Engineer: A phenylalanine sits on a loop at one end of this site. The target is a HEAT repeat-containing protein from Paenibacillaceae, possibly just one domain of it.

The target sequence is: MTSREDEIDDAVMDLSKFDDDQVIQILMKVANDVSFDYMIRASAGESLAEIWLRTSSIDFIQLGSLSEVALNEALSLIKSKRISWYKTFLELFPLKVV

The starting minibinder, 80 residues long, is: MTEKEKLKKEKERIKASLKVEIALVRKALKNGTPEKRALLSKIEEAYKSLDKAKVESKEDMEKFKKELDKINELFDEVMQ

Folding the sequences together gives this model.
Amino acid sequence: MTSREDEIDDAVMDLSKFDDDQVIQILMKVANDVSFDYMIRASAGESLAEIWLRTSSIDFIQLGSLSEVALNEALSLIKSKRISWYKTFLELFPLKVV
Amino acid sequence: MTEKEKLKKEKERIKASLKVEIALVRKALKNGTPEKRALLSKIEEAYKSLDKAKVESKEDMEKFKKELDKINELFDEVMQ
């Protein structure tokens, strides 16, 4: 239960070390699956942002499709590390941020 | 990074991906049939065996990927 959820969260966070399309799709699925605890969904959002920041490659449509918890975590990191991406996202999806 | 380190990193990527994918399937099967839950159990047992395998050579990785193919076939069956 809590131990299993910690193991899942750890695996979601570990995926940030990789950058293949399968890893991105797995993280997108977790980030948008409300049956996962909010902390696990937030971790998926953070891992996605870490991958995009490290590879200097971001898909703003994918970012905008994240559930609120995952989106907020991803945007916090992006705002901190790459403000130009944050500003671009605000222009593209003004209704998602306030 | 050495060839041995690259193989270890690839194994770790596959393991982390499988662990998350198993969790996704488990959530999807919360109200699934006994047959599908039995398939999930087979996937979990196969994962435990895969996790224990040492991957230190290209030959090890080829055997590892053959076992991974069997797991992927089970995933395909459970998702039908």

How do they meet?

Analyst: Every structure here is modelled, and every verdict on binding is a prediction drawn from that modelling, not a measurement. The binder's first helix runs from that phenylalanine, target F18, across the target's helical A11, V12, L15 and I26, to its F36 on another loop.

Engineer: The first round mutates the binder with V20R. The valine rests against target A11, V12, L15 and I26.

Analyst: The variant is far less likely to bind, by the model, and has no reliable placement. This hydrophobic patch probably cannot accommodate a long, charged side chain.

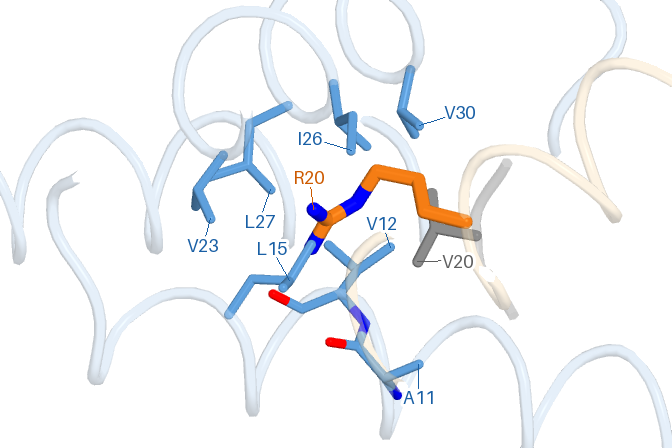
V20R is laid onto the earlier pose near target A11, V12, L15 and I26, with the old side chain gray, the new orange and target residues blue. In every panel, a dashed line is a polar contact in that particular model; the text counts only contacts that most of the models share.

Engineer: What about K9R, V20F and E73K together? Binder K9 touches target F18, V20 fills that patch, and E73 has no lasting contact.

Analyst: Predicted binding is reduced. Binder R9 forms a salt bridge with target D19, the new ring trades target L15 for V30, and binder K73 stays unengaged. The binder shifts, perhaps to make room for the ring, though this round cannot separate the mutations.

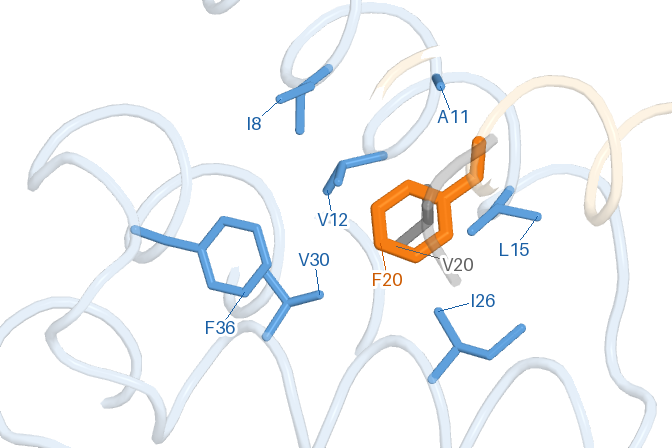
V20F is shown among target A11, V12, L15, I26 and V30.

Engineer: And E21D? The glutamate lies against target I26.

Analyst: It is expected to be a much weaker binder. Aspartate hardly reaches that isoleucine, and binder V20 and L24 lose target V12 and V30 respectively. The charge is the same, so shorter reach or aspartate's poorer fit in helices may be responsible.

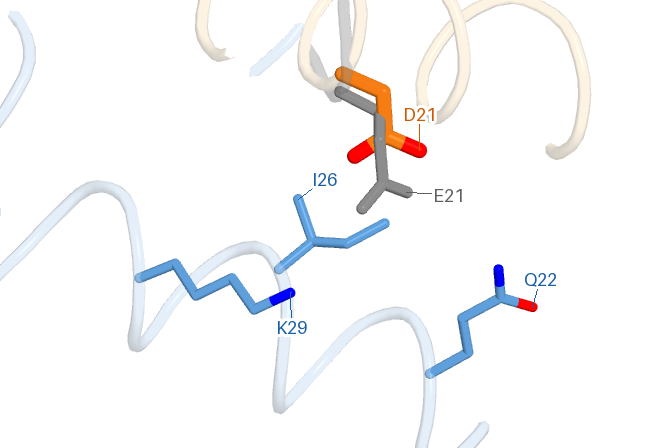
E21D appears beside target Q22, I26 and K29.

Engineer: Next come S17D, E21A and L24F. The serine grazes target L15, V23 and I26, the glutamate meets target I26, and the leucine contacts target K29, V30 and F36.

Analyst: That ranks far lower. The phenylalanine adds target D33, but the aspartate makes little contact, the alanine has no steady partner, and binder V20 loses target A11 and V12. Poorer central packing is a plausible cause, with no single mutation isolated.

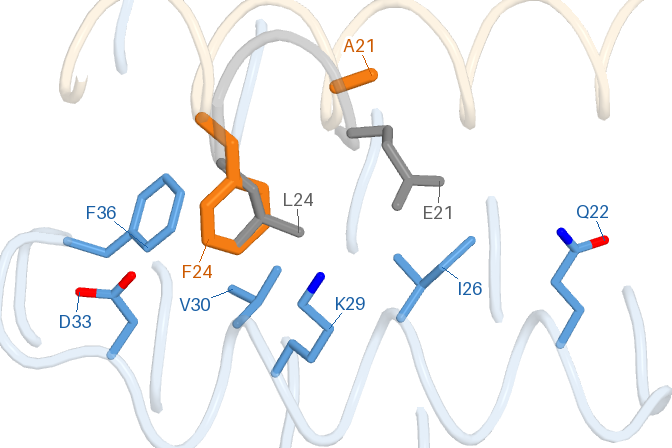
L24F and E21A are drawn with target I26, K29, V30, D33 and F36.

Engineer: How does R13Y fare? The arginine touches target F18, D20 and V23, making a salt bridge to the aspartate.

Analyst: It is predicted to weaken binding greatly, so the starting design still stands. Tyrosine keeps those neighbours and hydrogen-bonds to target D20, which suggests a neutral hydrogen bond cannot replace the charge pair.

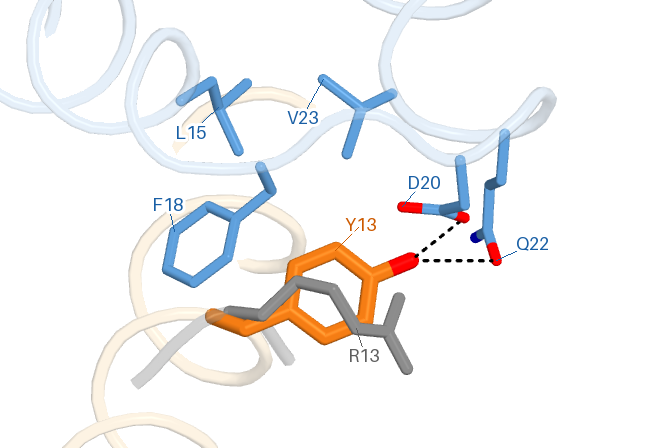
R13Y faces target F18, D20 and V23.

Engineer: What of K9R alone, replacing the lysine against target F18?

Analyst: Predicted binding is improved, making this the best design so far. Arginine retains that contact and hydrogen-bonds to the backbone of target K17, which may help secure the loop in this particular design.

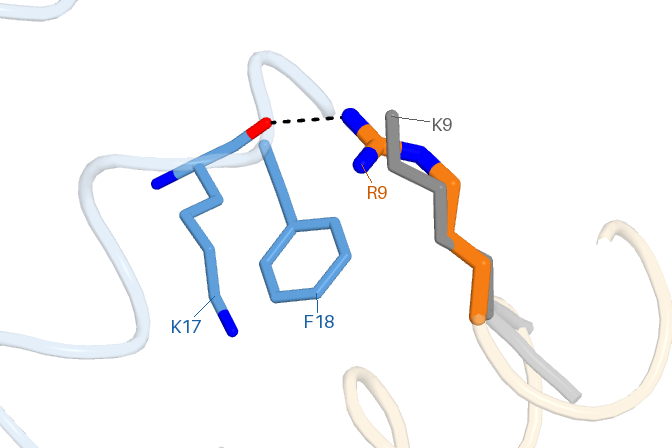
K9R is shown with target K17 and F18.

Engineer: With K9R carried forward, what does V20F do? Here the valine contacts target A11, V12 and I26.

Analyst: The design ranks far lower. The ring reaches target V30, but the binder shifts: its R9 leaves target K17 and F18 for D19, and its A16 loses target L15. The patch seems to limit size even for a hydrophobic residue.

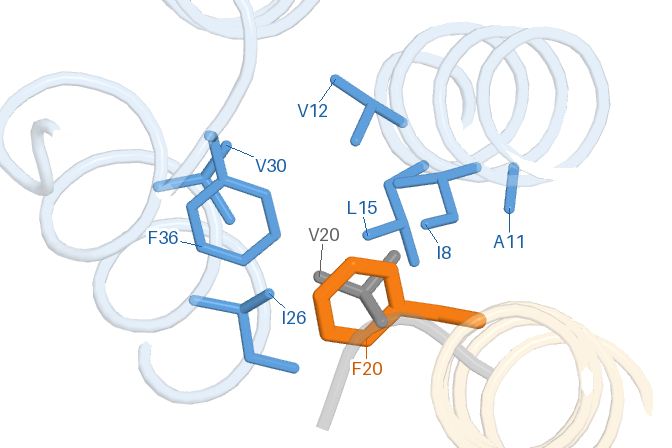
V20F is pictured against target A11, V12, I26 and V30.

Engineer: And A23L, where the alanine nestles against target I8 and F36?

Analyst: By the model, it is much less likely to bind. No dependable pose emerges, so I can only infer that leucine is too bulky where the helix approaches so closely.

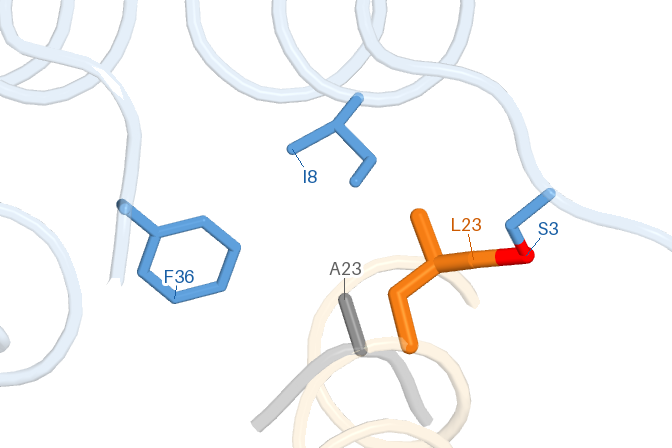
A23L appears near target I8 and F36.

Engineer: K19M replaces a lysine touching target A11. What happens?

Analyst: Predicted binding is essentially unchanged, and lysine stays. Methionine makes the same contact, so the charge appears dispensable.

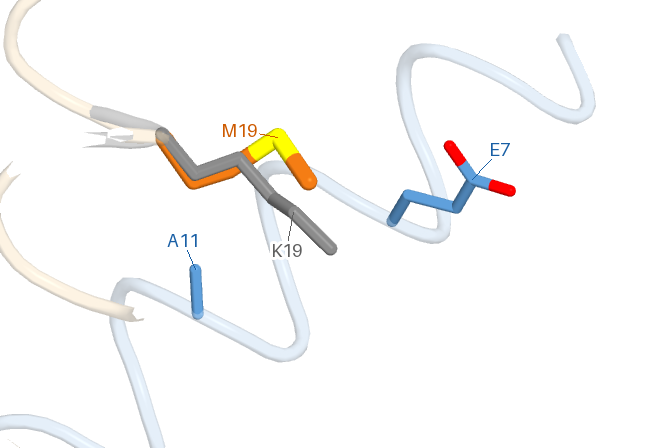
K19M is drawn beside target E7 and A11.

Engineer: What about L24A, at the leucine against target K29, V30 and F36?

Analyst: That is expected to be a weaker binder. Alanine keeps only target F36. Binder K27 gains a salt bridge to target E5, apparently too little to repay the lost packing.

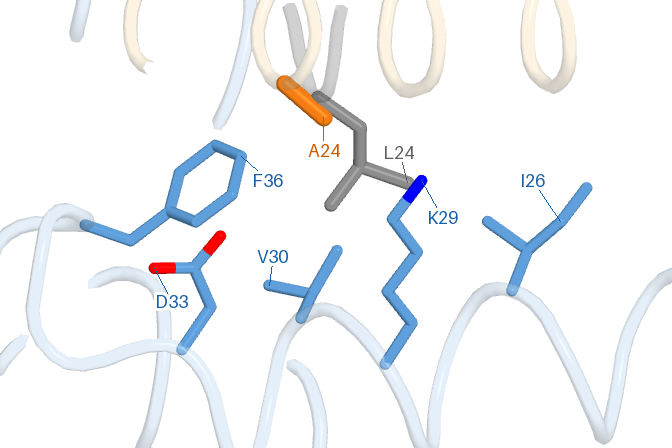
L24A is shown with target K29, V30 and F36.

Engineer: And R26I? This arginine lies against target R4, another positive charge.

Analyst: It ranks about level and is not kept. Isoleucine only skims target R4, while salt bridges form from binder K19 to target E7 and binder E44 to target R4. These contacts don't explain the lack of gain.

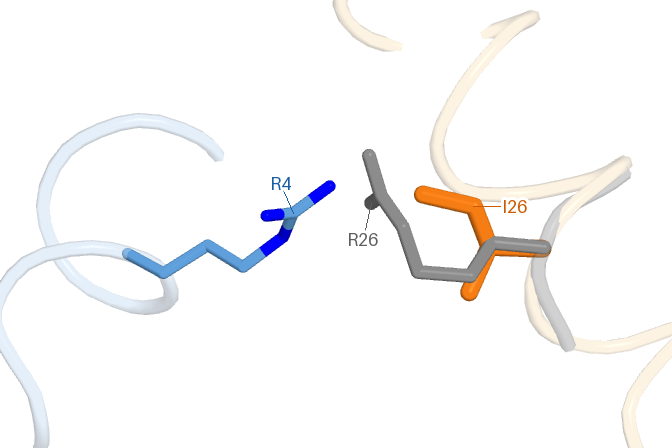
R26I appears next to target R4.

Engineer: Now take S17I, E21R and R26N. The serine brushes target L15, V23 and I26, the glutamate touches target I26, and the arginine adjoins target R4.

Analyst: Together they are predicted to strengthen binding, and all join K9R in the best design so far. Binder I17 settles against target Q22, V23 and I26, binder R21 maintains contact with target I26, and binder N26 has no steady partner. Added hydrophobic contact may help, but credit belongs to the set.

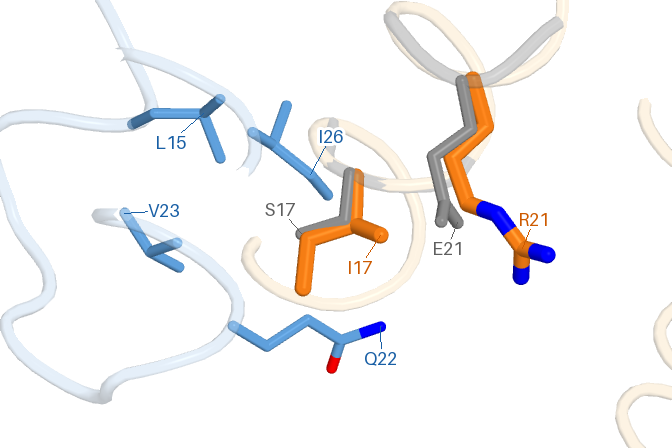
S17I and E21R are pictured with target L15, Q22, V23 and I26.

Engineer: From there, what does I17F do to that contact with target Q22, V23 and I26?

Analyst: It ranks higher and becomes the best design so far. Phenylalanine keeps those partners, while binder V20 gains target L15 and binder L24 gains target I26. The broader ring probably fills this surface better and helps seat the helix.

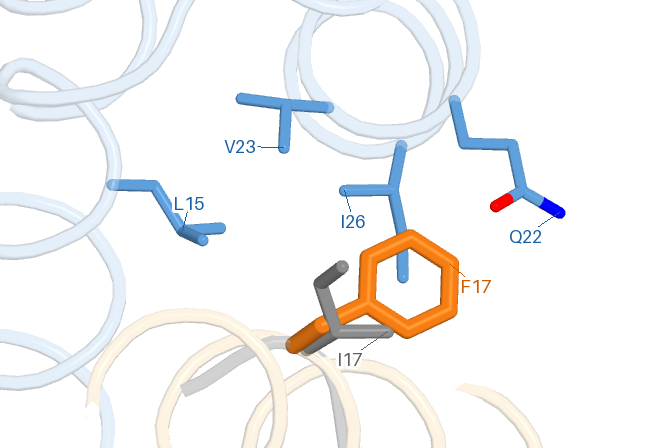
I17F is drawn with target Q22, V23 and I26.

Engineer: How about E12R? The glutamate only grazes target K17 and F18.

Analyst: The variant is about as likely to bind, by the model, so glutamate remains. Arginine leans on target F18, but extra contact at this edge seems to add little.

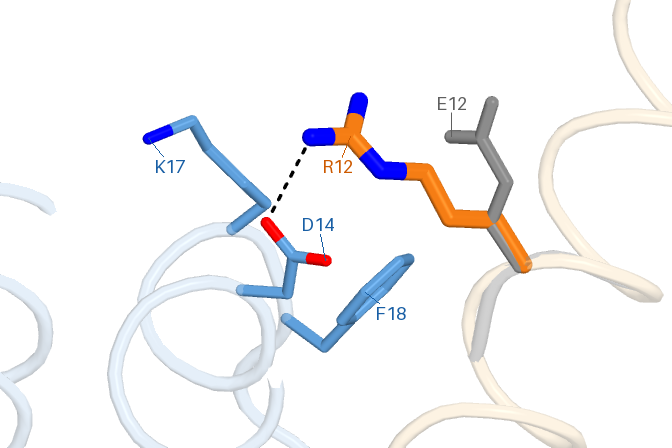
E12R is shown near target D14, K17 and F18.

Engineer: And R13I? The arginine now touches target F18 and pairs with target D20.

Analyst: Predicted binding is sharply reduced. Isoleucine contacts target K17 and F18 but loses the salt bridge. As with tyrosine, the missing charge is the likely cost.

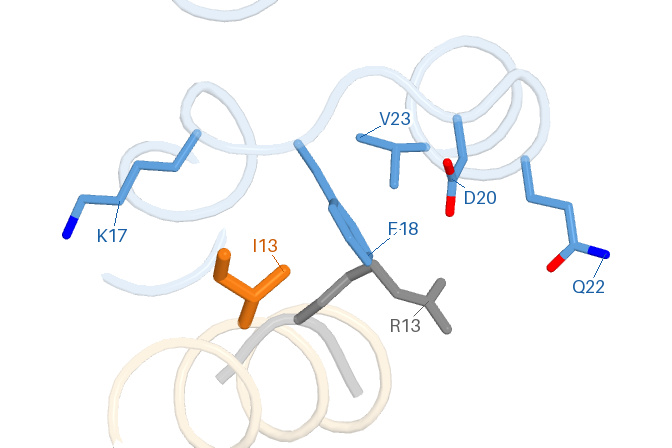
R13I appears with target K17, F18 and D20.

Engineer: What does R13K do at that same arginine?

Analyst: It ranks about the same, and arginine is retained. Lysine touches target F18 and V23 and preserves the bridge to target D20, supporting the idea that positive charge is what matters.

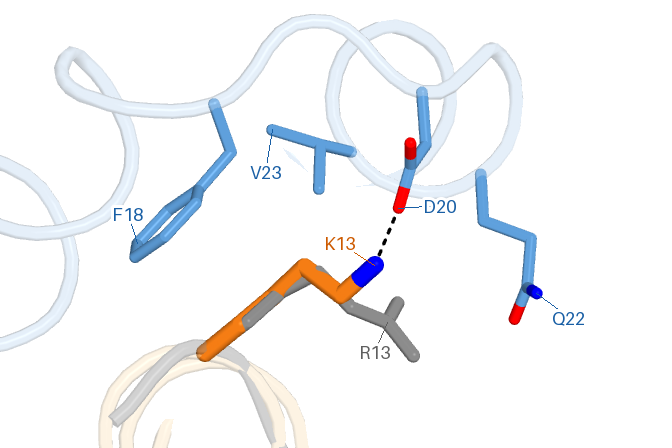
R13K is pictured beside target F18, D20 and V23.

Engineer: And R9K? The arginine meets target F18 and hydrogen-bonds to the backbone of target K17.

Analyst: Predicted binding is about unchanged, so arginine stays. Lysine keeps target F18 and loses the backbone bond, while binder R13 gains a hydrogen bond to target Q22. That may compensate, or arginine's earlier advantage may depend on the surrounding design.

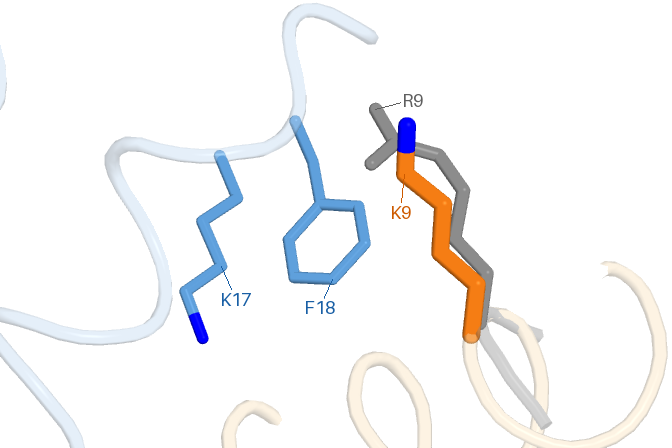
R9K is drawn with target K17 and F18.

Engineer: Which design is best overall?

Analyst: The one carrying K9R, S17F, E21R and R26N. It is expected to be a much stronger binder than the start, with a confidently modelled interface.

Its sequence is: MTEKEKLKREKERIKAFLKVRIALVNKALKNGTPEKRALLSKIEEAYKSLDKAKVESKEDMEKFKKELDKINELFDEVMQ

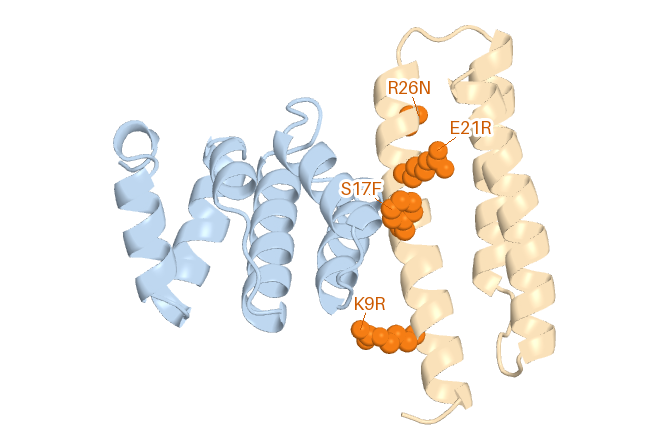
The whole final complex shows the target in pale blue and the binder in pale orange, with side chains that differ from the start as orange spheres.

Engineer: So what does this target want from a binder?

Analyst: The predictions favor one helix with carefully sized hydrophobic residues. Binder position 17 suits an aromatic ring against target Q22, V23 and I26. Position 20 suits a compact valine among target A11, V12, L15 and I26, position 23 a small alanine against target I8 and F36, and position 24 a leucine reaching target V30 and F36.

Around that core, they favor arginine or lysine at binder position 13 to pair with target D20, and a long side chain at 21 to reach target I26. Arginine at binder position 9 covers target F18, though lysine does about as well in the final design. Binder K27 holds target S35 and F36, but no mutation tests it. The predictions argue against bulk or charge at binder position 20, enlarging 23, shortening 21 or 24, and removing the positive charge at 13.